Engineer: A single tyrosine on a strand stands out at this site, where the other residues lie in helices or a loop and many are acidic. The target is a UspA domain-containing protein, possibly just one domain of it: MTEQQAHRFERGTDGPKVIVAGVDGSDSSLRAAAYAAGLARRQGALLAIVYVQPVLAGGAALGAPVADTTEEIAQDLAAQIRESMERIKGIFDIRWEFHTFRGDPYNGLVKAADDLTADAVVVGASEQAGHRFVGSVAVRLVKAGRWPVTVVP

The starting binder is a nanobody, numbered sequentially along its chain: EVQLVESGGGLVQPGGSLRLSCAASGFTFKYFVMAWFRQAPGKEREGVSGIRTSRGRTYYADSVKGRFTISSDNAKNTVYLQMNSLRPEDTAVYYCARGAPTNNNILDPSRYQYWGKGTLVTVSS

Co-folded model of the target and the binder:
Amino acid sequence: MTEQQAHRFERGTDGPKVIVAGVDGSDSSLRAAAYAAGLARRQGALLAIVYVQPVLAGGAALGAPVADTTEEIAQDLAAQIRESMERIKGIFDIRWEFHTFRGDPYNGLVKAADDLTADAVVVGASEQAGHRFVGSVAVRLVKAGRWPVTVVP
Amino acid sequence: EVQLVESGGGLVQPGGSLRLSCAASGFTFKYFVMAWFRQAPGKEREGVSGIRTSRGRTYYADSVKGRFTISSDNAKNTVYLQMNSLRPEDTAVYYCARGAPTNNNILDPSRYQYWGKGTLVTVSS
Repeated sequence: MTEQQAHRFERGTDGPKVIVAGVDGSDSSLRAAAYAAGLARRQGALLAIVYVQPVLAGGAALGAPVADTTEEIAQDLAAQIRESMERIKGIFDIRWEFHTFRGDPYNGLVKAADDLTADAVVVGASEQAGHRFVGSVAVRLVKAGRWPVTVVP
Repeated sequence: EVQLVESGGGLVQPGGSLRLSCAASGFTFKYFVMAWFRQAPGKEREGVSGIRTSRGRTYYADSVKGRFTISSDNAKNTVYLQMNSLRPEDTAVYYCARGAPTNNNILDPSRYQYWGKGTLVTVSS
């Protein structure tokens, strides 16, 4: 194969440039982020990993101390993702960012996708009773019809 | 694969003590929520205690506060439940579970996808 003719299609120019991956800490959402990382690598796209922090009255979760538990959870998730990305850093060259938004998961993802001018959105499937199915956030994103949506089982 | 193996169950008299262990493998232990649940015959599975392995923060059901102590040894990927002052109503199969770091309802069994097989604790004279 001649080396000049192997690159007729230009990566990073002809496909998505920004891929948003929604994570909530569940294993399915982390699998979705991993899948999105593979897409971003192959496309030469930016991977924007987005966690939407819940907004609760008083900010405390049941059974948690009064302190900034929601912020601590987000920091731990960010650290987990950073460690995962560092493990592959020498193998793959992926541009990525971690973003937090506040509010409802759906509205937070829409805002993130708007602010980042996303070309595609990737989310994980929901699990219940050992079955995986498309959850309400994924259904709402598809119904909005604004981005290609990938649901990762 | 995530694997959770409980041990330490047995028969004990009221007022006695037991220590349960949960050996975990297949994931990076320090970034998760680990919890103990129990299920008595004919009853729903209920939360007993939980711990955030990254920071060591602990959670207890009201029925066990002051009697049970959860701890973890991150070097051994193991969670412990020290059960003191045991009562007949503590009789149950005890299950170890792993939850996501974003789980903010620690004692809710619906928040957990990975479970051990359980270890039986019987408290009777």

How does it sit on the target?

Analyst: The structures and binding effects here are all computed, and none has been tested by experiment. The binder's CDR3 reaches that tyrosine, target Y51, and the stretch from D24 to D27. CDR1 and CDR2 lie along the target helix that carries E72, I73, D76, Q80 and E83.

Engineer: The first candidate combines R98Y and Y114F in CDR3. Is the pair predicted to benefit engagement of the target?

Analyst: No, it is strongly detrimental in the prediction. Binder R98 forms a salt bridge with target D27, while Y114 packs against the same aspartate and hydrogen-bonds to it. The substitutions remove both the positive charge and the hydroxyl at 114, and no reliable bound arrangement emerges. Leaving the carboxylate without those partners may explain the loss, but I cannot divide the blame. Both are dropped.

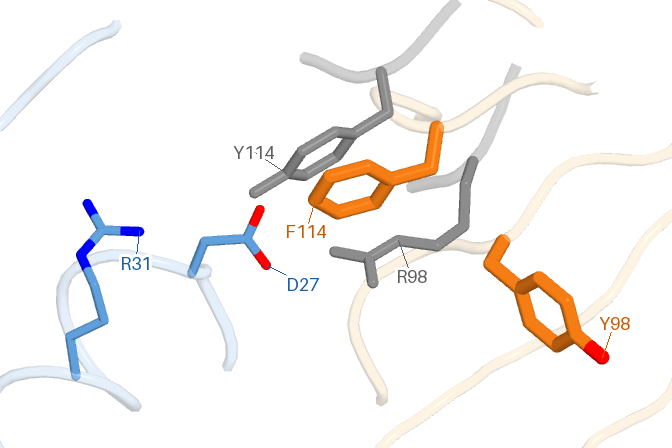
R98Y and Y114F near target D27 and R31, with old side chains in gray, new ones in orange and target residues in blue. Only one of the repeated predictions is pictured each time, with dashes for its possible hydrogen bonds; the text counts only contacts that most of the models share.

Engineer: Does Y114D, on its own, make the modelled association less stable?

Analyst: No, predicted stability is about the same. The tyrosine's hydrogen bond and packing give way to a negative charge near target D27. That would normally be unfavorable, and the contacts don't explain why it is tolerated. The tyrosine seems dispensable while R98 is present, but with no gain, the starting design stays.

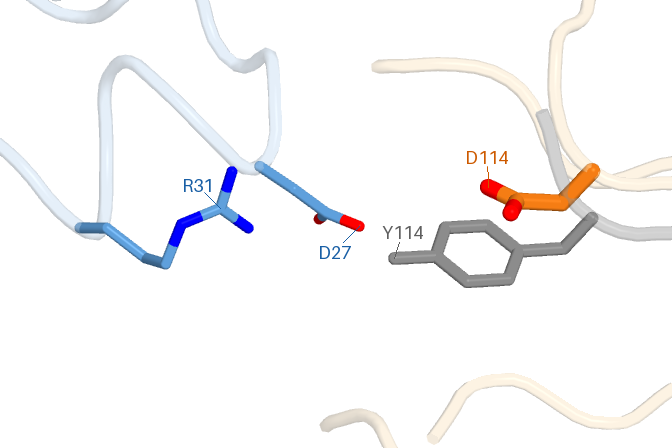
Y114D beside target D27 and R31.

Engineer: Up, down or flat: how does P101R in CDR3 affect predicted binding?

Analyst: Down, so it is set aside. The binder's proline only grazes target G25, I73 and Q80, and with arginine the complex cannot be modelled with confidence. A positive charge might seem suited to an acidic site, but this spot may have no room for a long, charged side chain.

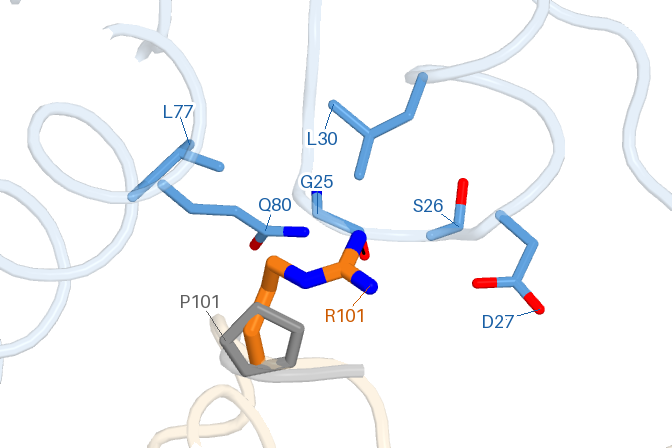
P101R among target G25, S26, D27, L30, L77 and Q80.

Engineer: Can Y59R in CDR2 be expected to help engagement?

Analyst: No, it is predicted to be inconsequential. The tyrosine rests against target G63, whereas the arginine finds no lasting partner. That packing apparently contributes little, and the starting design remains the best design so far.

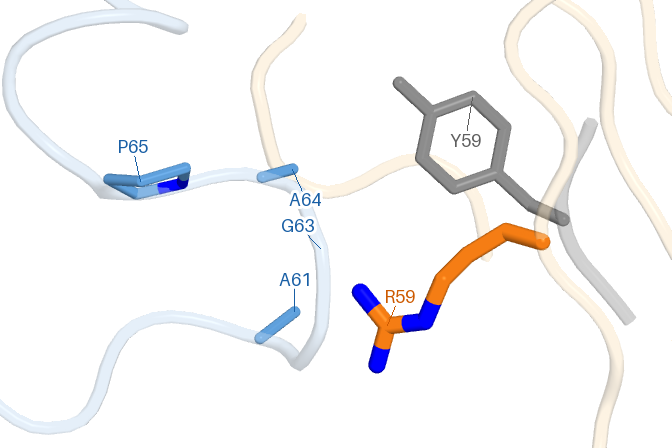
Y59R near target A61, G63, A64 and P65.

Engineer: Does T28P in CDR1 destabilize the computed complex?

Analyst: No, association is predicted to become more stable. The threonine has no consistent contact with the target, and the proline just brushes target Q80. So light a touch hardly explains the gain. Proline restricts the backbone and may hold CDR1 in a useful shape, though that is an inference. T28P is carried forward.

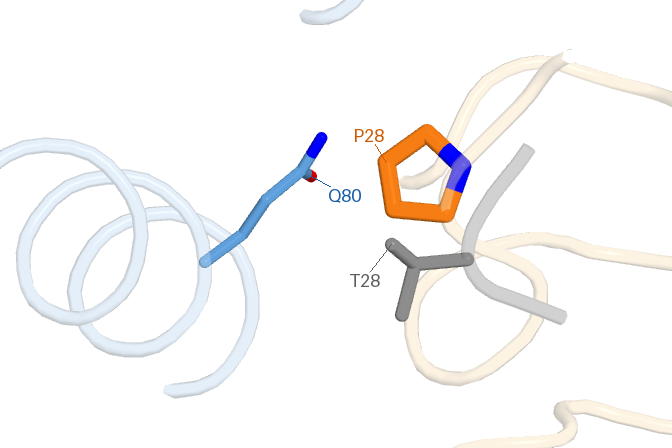
T28P beside target Q80.

Engineer: On top of that come F32Y in CDR1 and Q113P in CDR3. Is predicted binding up, down or flat?

Analyst: Up. Binder F32 makes only glancing contact with target D27 and Q80. Tyrosine keeps the ring and adds a hydroxyl, and it hydrogen-bonds to Q80, whose amide can either donate or accept. At binder position 113, a faint contact with target E127 disappears. The new hydrogen bond is the more visible explanation, but the proline could also shape CDR3, and neither is tested alone. Both join T28P in the best design so far.

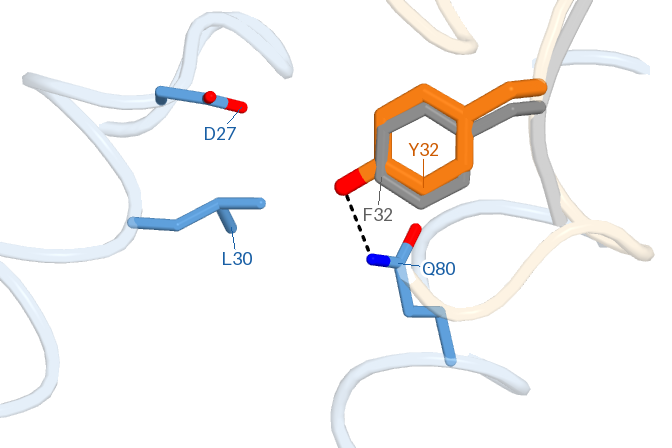
F32Y with target D27, L30 and Q80.

Engineer: Would R52Y in CDR2 count as beneficial in the model?

Analyst: No, it is predicted to be detrimental. Arginine and tyrosine both pack against target I73, and binder R57 even picks up packing with target T69, so the contacts don't account for the decline. Perhaps the flexible arginine fits better, or its charge complements the acidic helix without a direct salt bridge. R52 stays.

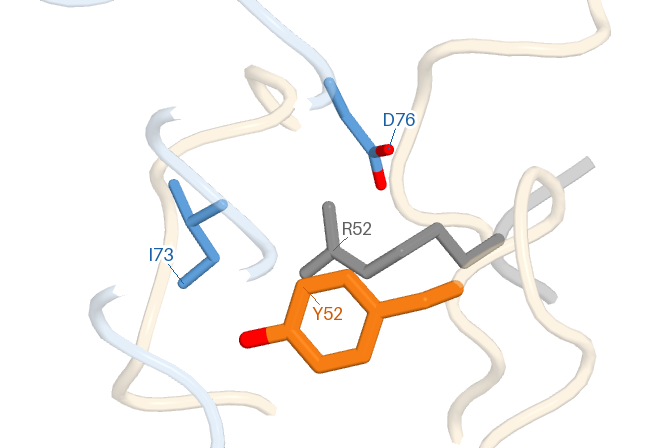
R52Y next to target I73 and D76.

Engineer: Does R98N make the predicted association less stable?

Analyst: Yes, much less stable in the model. The salt bridge from binder R98 to target D27 is gone, and no dependable placement is found for the nanobody. Asparagine is polar, but it is neutral and much shorter. This single substitution suggests that the arginine is an anchor, and that its loss could be enough to explain the result for R98Y with Y114F. R98 is retained.

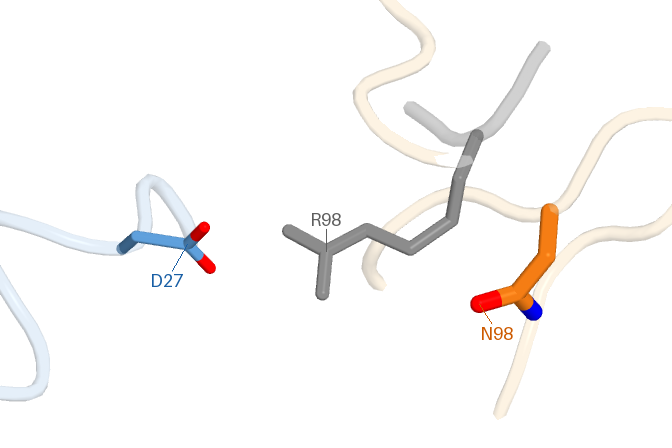
R98N facing target D27.

Engineer: What about T102Y with Y114H, both in CDR3: up, down or flat?

Analyst: Sharply down, by prediction. Binder T102 hydrogen-bonds to the backbone of target D24 and nestles against D24, G25, Y51 and I73, while Y114 hydrogen-bonds to target D27. With both replaced, the binding geometry becomes uncertain. A tyrosine ring is probably too big for the threonine's niche, and the tolerance of Y114D also points toward position 102. Still, histidine could have its own cost, and neither substitution is kept.

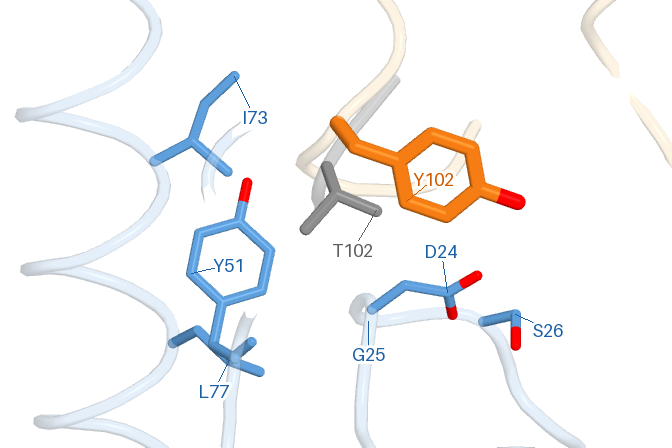
T102Y among target D24, G25, S26, Y51, I73 and L77.

Engineer: Can K30E in CDR1 be regarded as a predicted benefit?

Analyst: No, the model finds it detrimental. Binder K30 forms a salt bridge with target E83, and glutamate turns that pairing into two neighboring negative charges. Binder Y32 gains packing against target Q80, but that apparently cannot offset the switch from attraction to repulsion. The lysine stays.

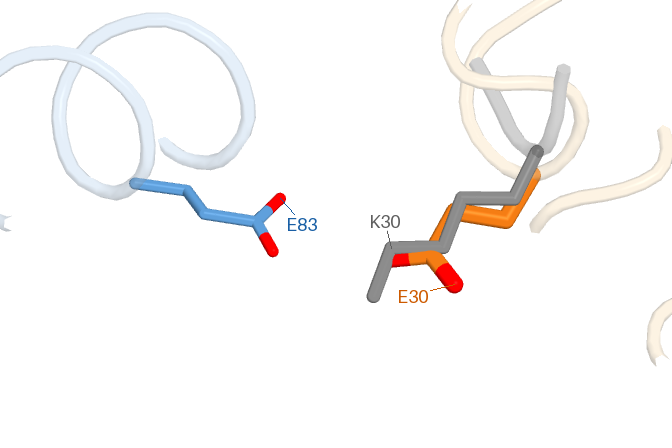
K30E opposite target E83.

Engineer: Do Y31R in CDR1 and R52K in CDR2 together destabilize the modelled association?

Analyst: Yes, the predicted loss of stability is large. Binder Y31 lies against target A79, Q80 and E83 and hydrogen-bonds to E83, while R52 packs against target I73. The candidate yields no trustworthy bound structure. It gives up a flat ring on the helix and trades a broad guanidinium group for a compact amine. Either could matter, and the best design so far is unchanged.

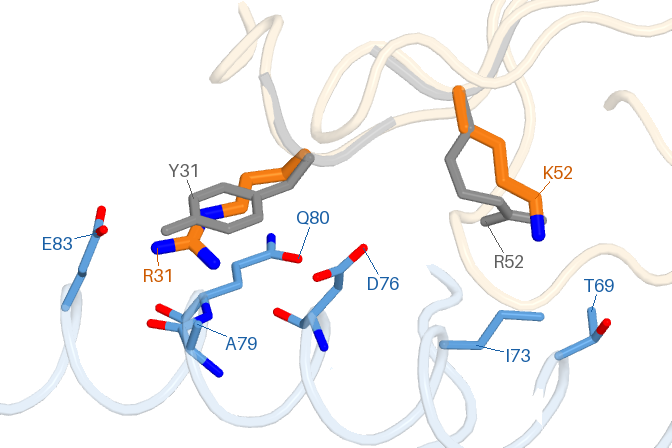
Y31R and R52K, with the variant laid onto the earlier design's pose, near target T69, I73, D76, A79, Q80 and E83.

Engineer: Which way does P101V move predicted binding: up, down or flat?

Analyst: Up. In the best design so far, the proline packs against target G25, whereas valine packs against D76 and L77 on the helix. Other binder residues gain packing too: Y31 with target D76, A100 with G25, and T102 with L77. A compact, branched, nonpolar side chain suits a leucine neighbor and seems to seat the loop more snugly, which also fits the poorer prediction for arginine here. P101V is carried forward.

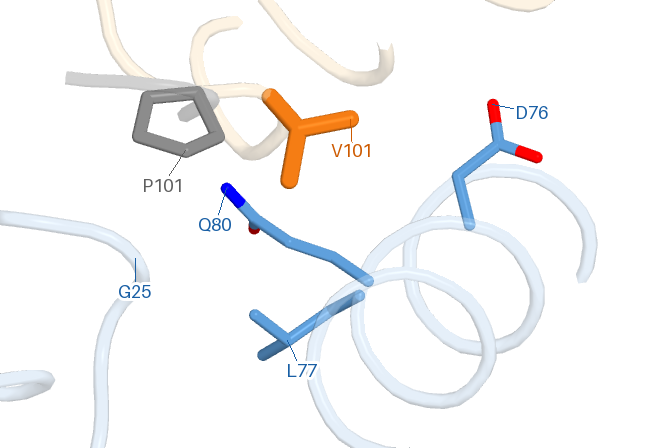
P101V with target G25, D76, L77 and Q80.

Engineer: Is Y31L expected to benefit engagement?

Analyst: No, it is expected to be detrimental. Binder Y31 now spans target D76, A79, Q80 and E83, with a hydrogen bond to E83. Leucine keeps the packing with A79 and Q80 and makes a backbone hydrogen bond to Q80, but loses D76 and E83. Either the ring's reach or its hydroxyl could be what is missing. It is not adopted.

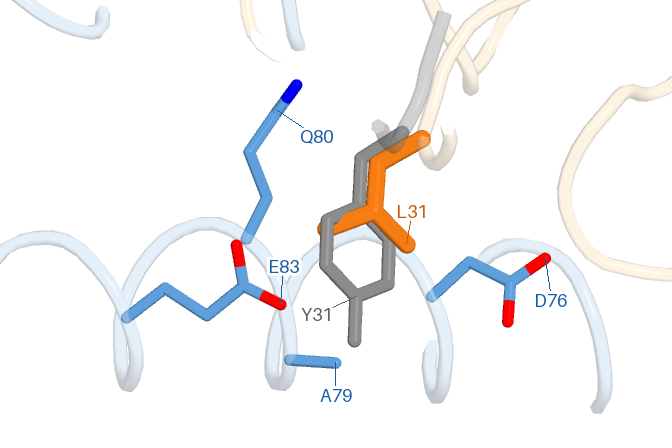
Y31L against target D76, A79, Q80 and E83.

Engineer: Does R57H in CDR2 lower the computed stability of the association?

Analyst: No, computed stability is about the same. The arginine's salt bridge with target E72 dwindles to a marginal contact from the shorter, mostly neutral histidine. Salt bridges evidently differ in value, and this one may be too exposed to water to add much. With nothing gained, R57 remains.

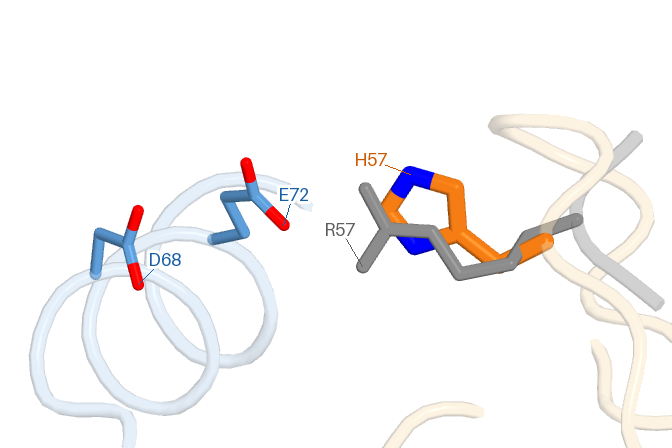
R57H near target D68 and E72.

Engineer: And Y31F: is the prediction up, down or flat?

Analyst: Flat. Like leucine, phenylalanine loses the hydrogen bond to target E83 and the packing with D76, and makes a backbone hydrogen bond to Q80. Unlike leucine, it still packs against E83 as well as A79 and Q80. Binder Y59 also gains packing with target A67. The comparison suggests that the aromatic ring matters more than the hydroxyl. The best design so far keeps its tyrosine.

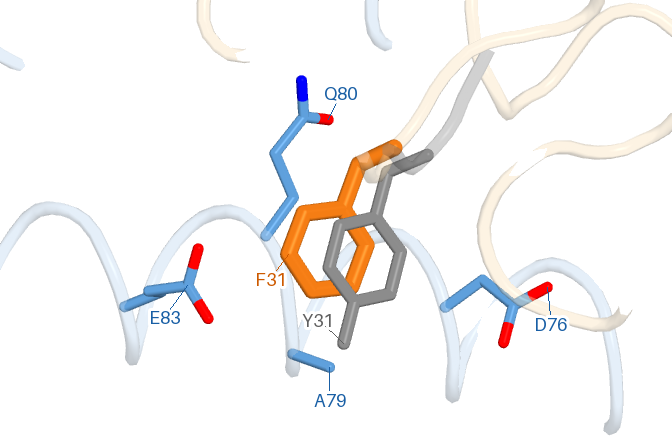
Y31F against target D76, A79, Q80 and E83.

Engineer: Can D108M in CDR3 be considered beneficial in the model?

Analyst: No, its predicted effect is inconsequential. Neither aspartate nor methionine keeps any contact with the target, and removing a negative charge this far from the interface seems to offer nothing. It is left out.

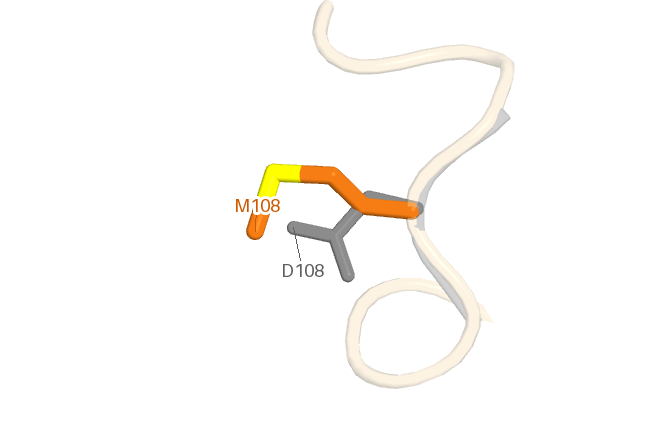
D108M, with no target residue close enough to be drawn.

Engineer: Which design comes out best overall?

Analyst: The one carrying T28P, F32Y, P101V and Q113P. It is predicted to bind far better than the start, with a confidently modelled interface. Its sequence is: EVQLVESGGGLVQPGGSLRLSCAASGFPFKYYVMAWFRQAPGKEREGVSGIRTSRGRTYYADSVKGRFTISSDNAKNTVYLQMNSLRPEDTAVYYCARGAVTNNNILDPSRYPYWGKGTLVTVSS

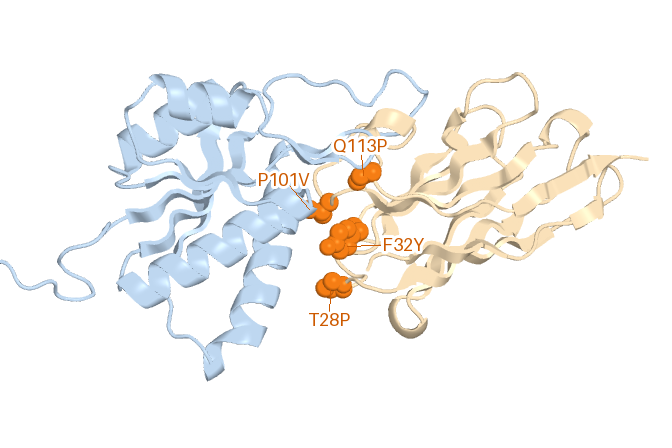
The whole final complex, with the target in pale blue, the binder in pale orange and the side chains that differ from the start as orange spheres.

Engineer: What does this target want from a binder?

Analyst: The predictions favor positive side chains at particular acids, above all binder R98 at target D27, and also K30 at E83. Along the helix, they favor an aromatic ring at binder position 31 and arginine over tyrosine at 52, beside target I73. Binder S54 and R55 pair with target D76 in the model, though neither is varied.

In CDR3 they favor compact side chains: valine at 101 against target D76 and L77, and probably threonine at 102 against D24 and Y51. Proline at binder 28 helps in the model, as does the combination of Y32, bonded to target Q80, with P113. Binder positions 57, 59, 108 and 114 each tolerate the replacement tried alone.

The predictions argue against removing R98, placing an acid opposite target E83, swapping the ring at binder 31 for leucine, or putting a long, charged side chain at 101. Bulk at 102 is suspect too, although that evidence comes from a paired substitution.